# Tuning a minibinder against a Kribbella DUF2218 protein

The surface this binder covers is mostly helical, with adjoining loops and a little strand. It belongs to a DUF2218 domain-containing protein from Kribbella, and it offers a mix of charged, polar and hydrophobic side chains.

The target sequence: MAVVEALVETDRAARYVEQLSRHFGHMPGGMRLLAETPEELVIDLGGATWRIRAEDGGLALRVEADAERLDEVSAHVAERIEQIGRRDGLAVRWQPATD

The starting design, an 89-residue minibinder: MKLSKKELKEIARQAIQELIDEGYVKKKYFDRIWKNGLYKVLDGDWDVSVLFVLPFMKSKRNPNRPAGIYAYYELDDKAFVIDDGDLFQ

All structures and outcomes here are a structural model's predictions, plausible but never measured. Each mutant makes one substitution in the current lead, the best binder so far, beginning with the starting design.

## 1. Arg65→Asn

This substitution trades a positive residue in a binder loop for a shorter, neutral one. What Arg65 touches is unknown, because the starting design cannot be placed reliably on the target. With Arg65→Asn in place, the target is predicted to be engaged about as well as before. The mutant's placement is also uncertain, and Arg65 stays.

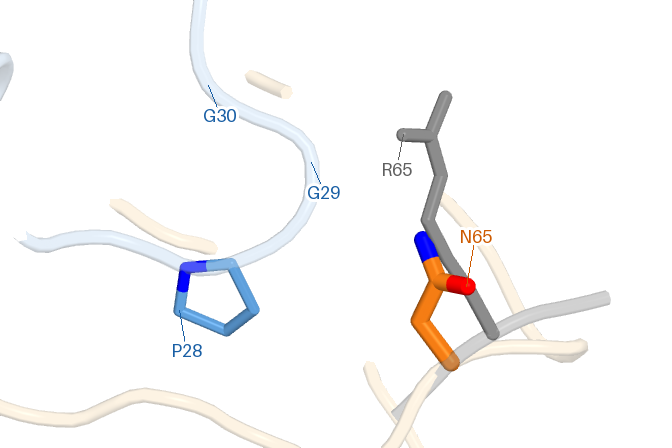
Arg65→Asn, with the old side chain in gray, the new one in orange, and target residues Pro28, Gly29 and Gly30 in blue. Each close-up shows one of several predicted models, with close polar atoms joined by dashes; the text goes by what most predictions agree on, which may be fewer bonds.

## 2. Leu42→Ala

Leu42, in the binder's first strand and with no assignable partners, is trimmed to alanine. Once this is done, the modelled interaction is essentially unchanged. Neither version docks convincingly, so the tie says little about the leucine's value. The starting design remains the current lead.

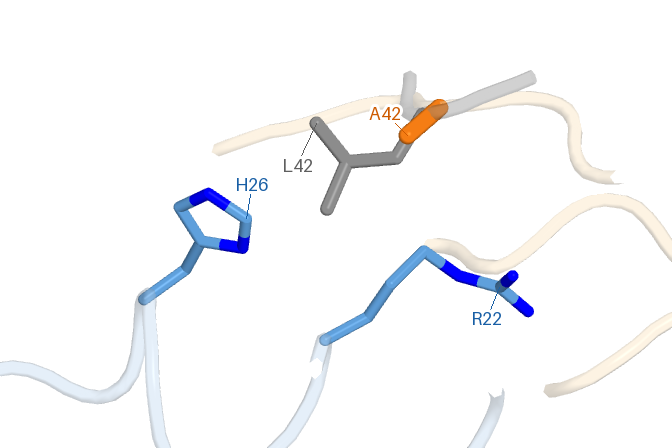
Leu42→Ala, shown with target residues Arg22 and His26.

## 3. Asp84→Gln

Glutamine removes the negative charge of binder loop residue Asp84, whose contacts are likewise unresolved. Bearing this substitution, the binder is expected to bind with similar strength. There is still no dependable complex to interpret, and Asp84 is kept.

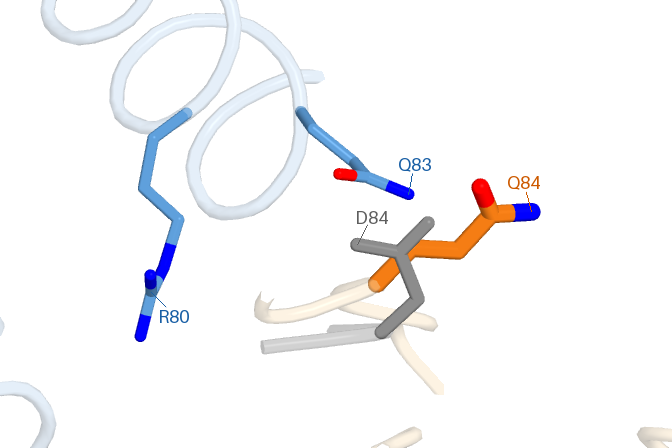
Asp84→Gln, shown with target residues Arg80 and Gln83.

## 4. Tyr70→Trp

In the binder's third strand, Tyr70, with no established contacts, becomes the larger tryptophan. The substitution renders the binder stickier in the prediction, and this mutant becomes the current lead.

The binder now takes a defined position, with Trp70 hydrogen bonding to target His23 and resting against both His23 and His26. The indole offers a broad face and a hydrogen-bond donor, and it probably presents them to these histidines in a way tyrosine cannot.

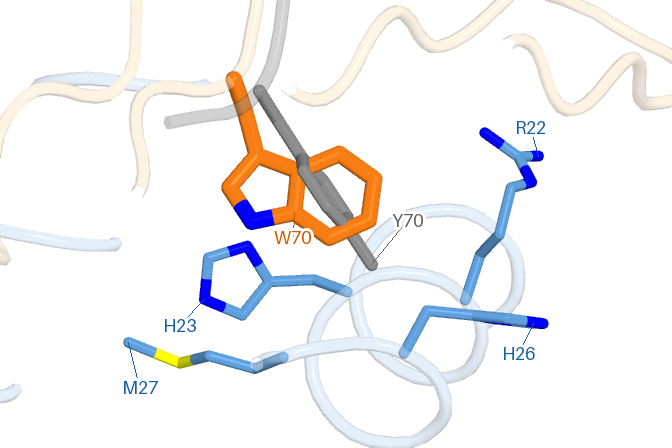
Tyr70→Trp, shown with target residues Arg22, His23, His26 and Met27.

## 5. Asp77→Trp

Tryptophan replaces Asp77, a binder loop residue that forms salt bridges with target Arg12 and Arg15. Predicted affinity declines from the current lead, and the binder no longer has a clear placement. A bulky neutral ring cannot pair charges with the arginines, which likely explains the loss. Asp77 stays.

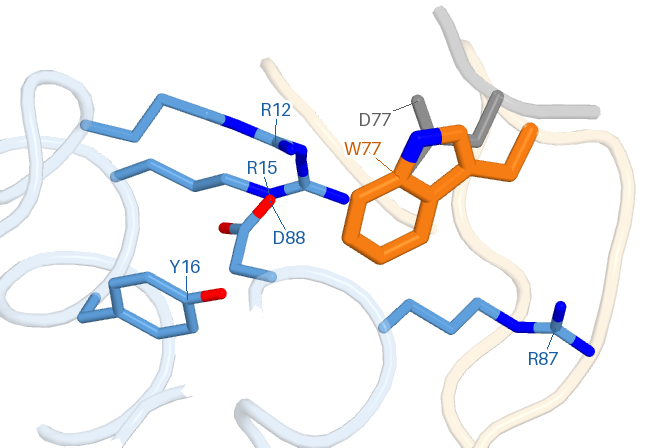
Asp77→Trp, shown with target residues Arg12, Arg15, Tyr16, Arg87 and Asp88.

## 6. Ser49→Asp

Ser49, in the binder's second strand, lies against target Arg22 and hydrogen bonds to it. Here it becomes aspartate. By the model's reckoning, the mutant is a weaker binder, so it is set aside.

An acid beside an arginine sounds attractive, and with the docking now uncertain, no contacts explain the result. Perhaps the site has room only for a small, uncharged group.

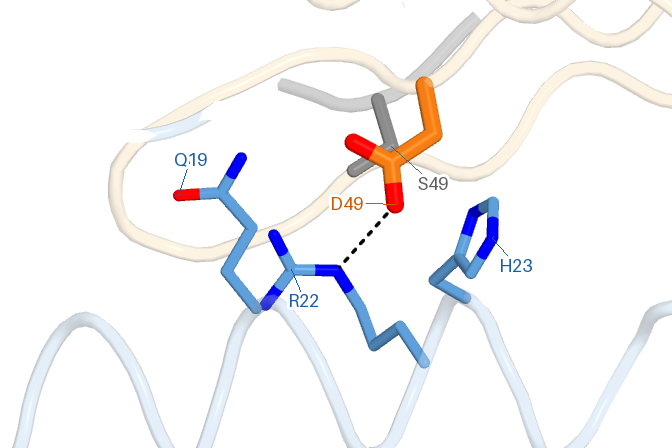
Ser49→Asp, shown with target residues Gln19, Arg22 and His23.

## 7. Ile82→Glu

Glutamate takes the place of Ile82, in the binder's fourth strand, whose backbone hydrogen bonds to target Gln83. With Ile82→Glu in place, predicted engagement is far worse than with the current lead, and no reliable complex emerges.

Glutamate has the same backbone groups, so the effect is probably indirect. Isoleucine is hydrophobic and favors strands, and it may hold this segment in shape. It is retained.

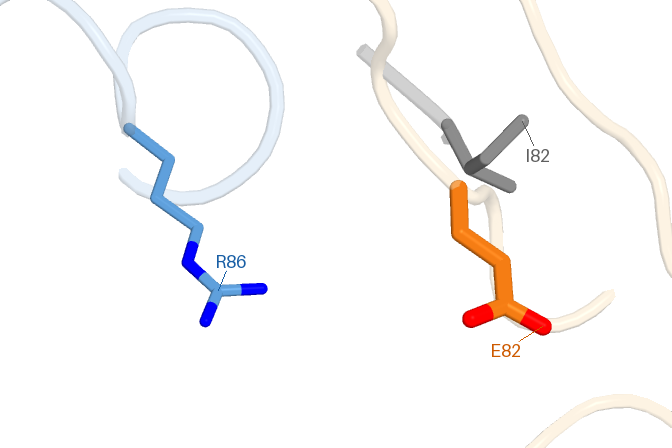
Ile82→Glu, shown with target residue Arg86.

## 8. Trp70→Gln

Binder Trp70, the partner of target His23 and His26, changes to glutamine. Once this substitution is made, the computed interaction is undermined and the binder's position becomes uncertain. Glutamine can hydrogen bond, but its flexible side chain may be poor at holding that bond in place. Trp70 stays.

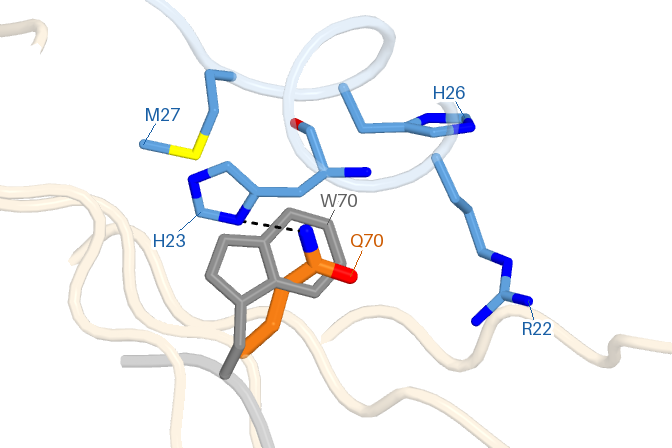
Trp70→Gln, shown with target residues Arg22, His23, His26 and Met27.

## 9. Trp70→Pro

The same tryptophan, lying against the target histidines, now becomes proline. Bearing Trp70→Pro, the binder is predicted to bind less strongly, and it finds no settled position. Proline has no hydrogen-bond donor and tends to disrupt strands, either of which could be responsible. The current lead is unchanged.

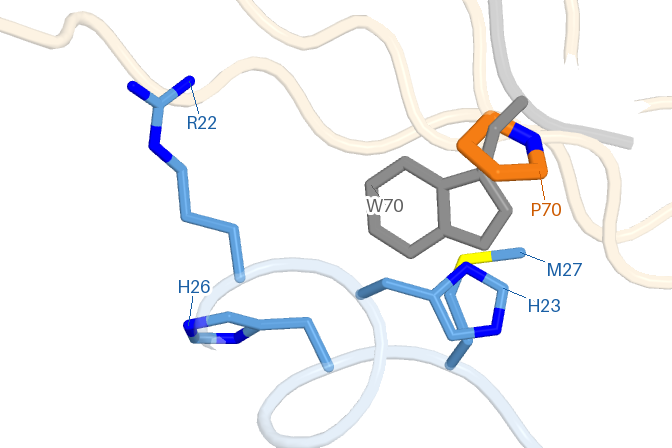
Trp70→Pro, shown with target residues Arg22, His23, His26 and Met27.

## 10. Asp84→Pro

Proline replaces binder Asp84, which in the current lead hydrogen bonds to target Gln83. This leaves the modelled binder about as sticky as before. Pro84 makes no lasting contact with the target, suggesting that the hydrogen bond contributes little and that this loop can accommodate proline. Asp84 is carried forward.

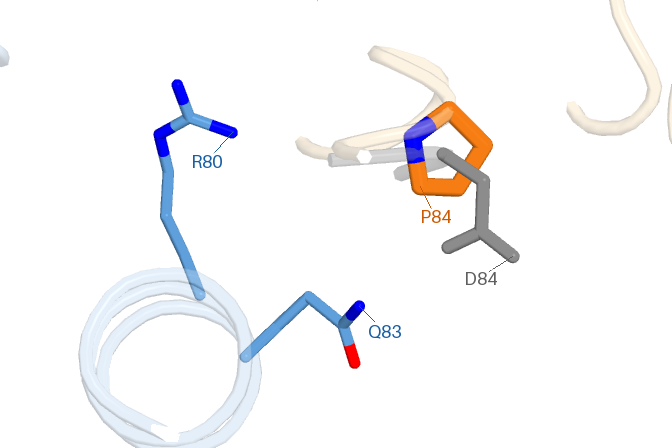
Asp84→Pro, shown with target residues Arg80 and Gln83.

## 11. Val81→Thr

Val81, in the binder's fourth strand, nestles against target Ile84 and Arg87. Threonine keeps its branched shape but swaps a methyl for a hydroxyl. Predicted affinity shows no real departure from the current lead.

Thr81 still touches Ile84 but loses Arg87, while binder Arg61 comes near the similarly positive target Arg80. The shared shape may be enough here, but with no gain, Val81 stays.

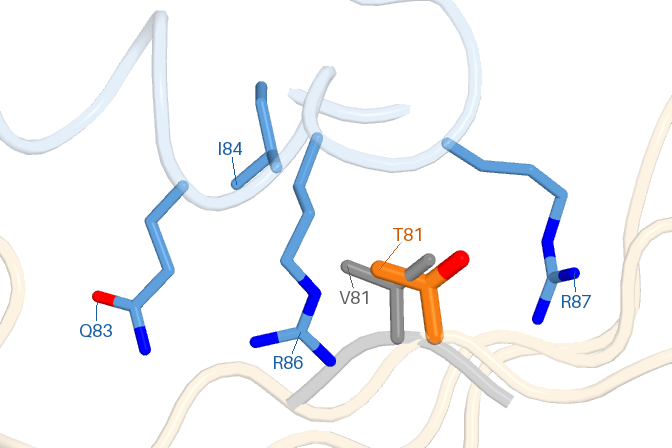
Val81→Thr, shown with target residues Gln83, Ile84, Arg86 and Arg87.

## 12. Ile82→Lys

Binder Ile82, with its backbone hydrogen bond to target Gln83, now becomes lysine. The model rates this mutant a weaker binder and cannot dock it with confidence.

Both charges fare poorly here, so simple repulsion from the target is an unlikely common cause. Losing a branched, hydrophobic support for the strand would fit both results. Ile82 remains.

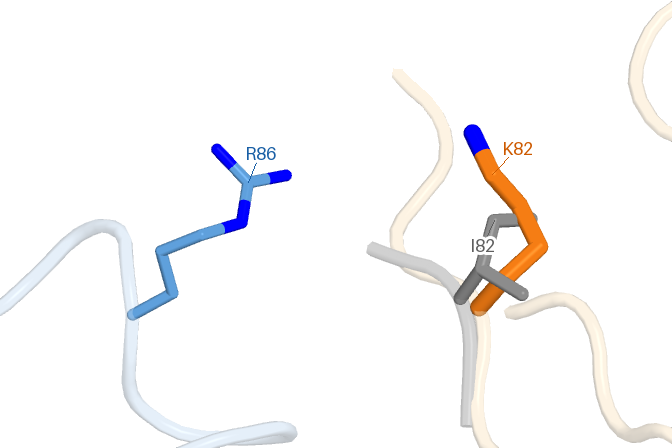
Ile82→Lys, shown with target residue Arg86.

## 13. Asp45→Lys

Binder loop residue Asp45 hydrogen bonds through its backbone to target Glu18, with their negative side chains close together. Lysine reverses its charge. With Asp45→Lys in place, the target is predicted to be engaged better, and this mutant becomes the current lead.

Lys45 keeps the backbone bond, and the like-charge pairing disappears. No new salt bridge appears, so the benefit probably comes from relieving repulsion.

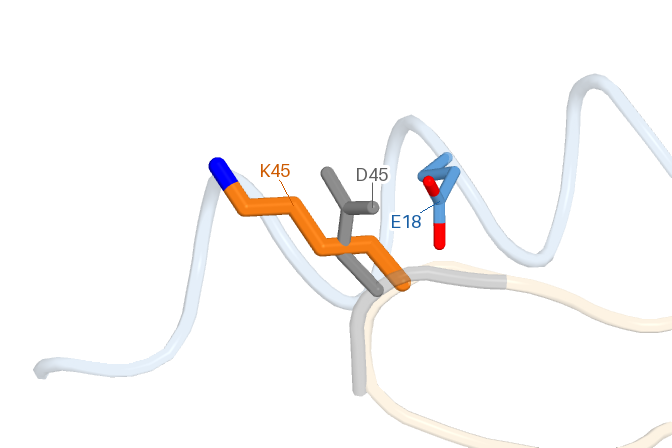
Asp45→Lys, shown with target residue Glu18.

## 14. Glu74→Asp

Glu74, in the binder's third strand, only grazes target Arg15 and Gln19. Aspartate keeps the charge on a side chain one carbon shorter. Once Glu74→Asp is made, the predicted interaction is greatly strengthened, and Asp74 joins Trp70 and Lys45 in the current lead.

Asp74 forms salt bridges with target Arg12 and Arg15, and binder Asp47 gains a hydrogen bond to target Gln19. The shorter side chain seems to put its carboxylate where the arginines can use it, and may also leave Gln19 more accessible.

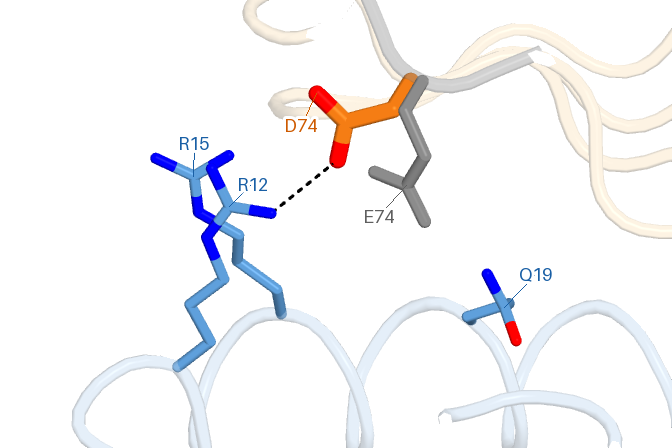
Glu74→Asp, shown with target residues Arg12, Arg15 and Gln19.

## 15. Asp74→Tyr

Tyrosine replaces binder Asp74, the acid paired with target Arg12 and Arg15. Bearing this substitution, the binder is expected to bind less strongly.

Tyr74 lies against target Gln19 and hydrogen bonds to it and to the backbone of target Ile84. Binder Asp77 also gains a salt bridge to target Arg87. However, position 74 loses its salt bridges, binder Trp46 leaves target Ala14, and binder Asp47 loses its bond to Gln19. The new contacts apparently cannot repay these losses, so Asp74 stays.

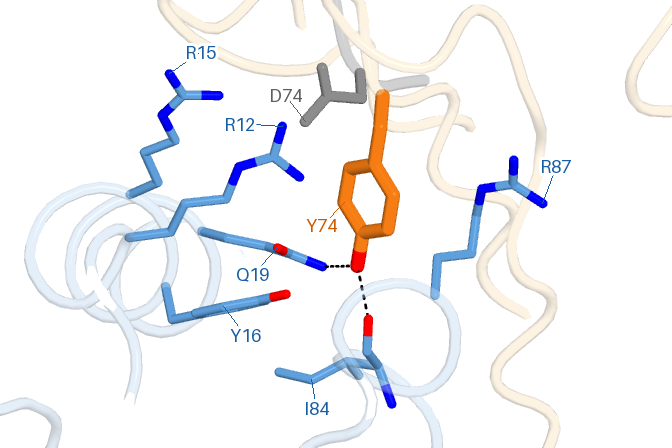
Asp74→Tyr, shown with target residues Arg12, Arg15, Tyr16, Gln19, Ile84 and Arg87.

## 16. Trp70→Thr

Binder Trp70, still bonded to target His23 and covering His23 and His26, shrinks to threonine. In the model, this renders the binder neither clearly more nor less sticky, and Trp70 is kept.

Thr70 preserves the hydrogen bond without the ring packing. Binder Lys40, Asp47 and Ser49 settle against target His26, Gln19 and Arg22, respectively. Meanwhile, binder Tyr72 loses its hydrogen bond to His23, and binder Phe88 leaves target Met31 and Leu45.

A compact, strand-friendly residue that reaches His23 may therefore suffice. This mutant also carries Lys45 and Asp74, which the other mutants at position 70 lack and which may cushion the change.

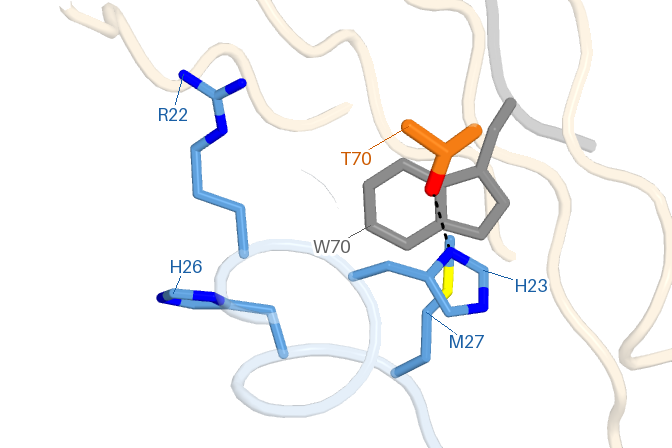
Trp70→Thr, shown with target residues Arg22, His23, His26 and Met27.

## 17. Asp84→Arg

In the current lead, binder Asp84 forms a salt bridge with target Arg80. Arginine reverses its charge. Predicted affinity declines, and Asp84 is retained.

Arg84 loses the bridge and merely brushes target Gln83. Neutral replacements make little difference in earlier leads, so the cost may come from putting a positive charge near Arg80, from losing a bridge not seen in those leads, or both.

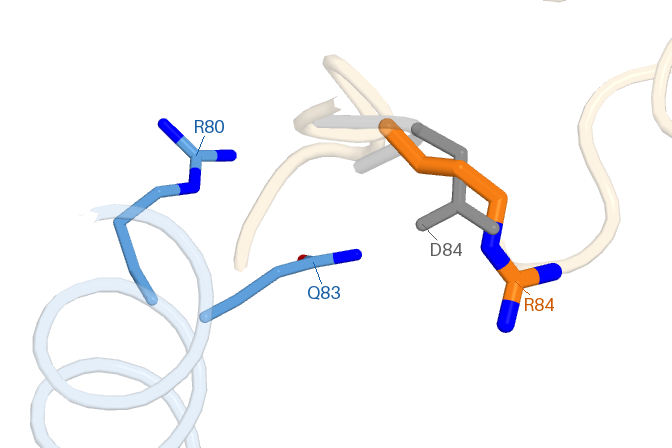
Asp84→Arg, shown with target residues Arg80 and Gln83.

## What this target wants from a binder

The best design combines Asp45→Lys, Tyr70→Trp and Glu74→Asp. It is predicted to bind far better than the starting design, with a confidently modelled interface.

Its sequence: MKLSKKELKEIARQAIQELIDEGYVKKKYFDRIWKNGLYKVLDGKWDVSVLFVLPFMKSKRNPNRPAGIWAYYDLDDKAFVIDDGDLFQ

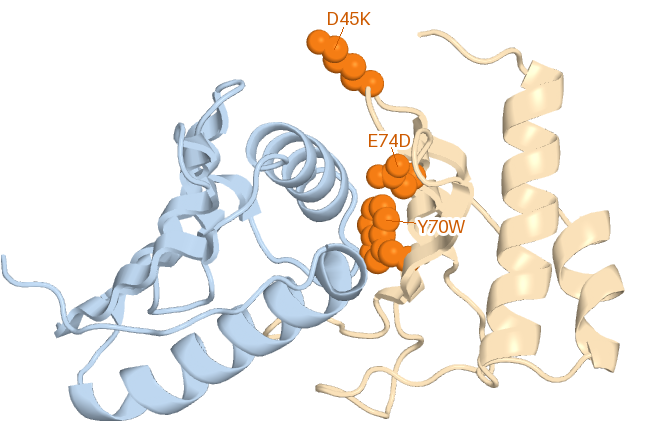
The final complex, with the target in pale blue, the binder in pale orange, and the side chains that differ from the start as orange spheres.

The predictions favor well-placed acids facing the target's arginines. Binder Asp74, Asp76 and Asp77 meet the patch formed by target Arg12 and Arg15, and at position 74 aspartate does far better than glutamate. Binder Asp47 pairs with target Arg22, and binder Asp83 and Asp84 with target Arg80. Beside target Glu18, the preference reverses, with lysine favored over aspartate at binder position 45.

At binder position 70, the model favors a side chain that holds a hydrogen bond to target His23: tryptophan or, in the final background, threonine. It also favors keeping the small Ser49 and the hydrophobic Ile82, while position 81 accepts valine or threonine against target Ile84.

Other packing comes from positions these mutants leave untested. Binder Trp46 rests on target Ala14, Arg15 and Glu18, binder Tyr72 on target Gln19, and binder Leu87 on target Phe24 and Arg80. Binder Phe88 sits among target Met31, Leu45, Trp50, His76 and Val77.

On the binder, the predictions argue against aromatic replacements for Asp74 or Asp77, glutamine or proline at 70, either charge at 82, and arginine at 84. They also disfavor aspartate at 49, a reminder that a nearby target arginine is not enough to make an acid welcome.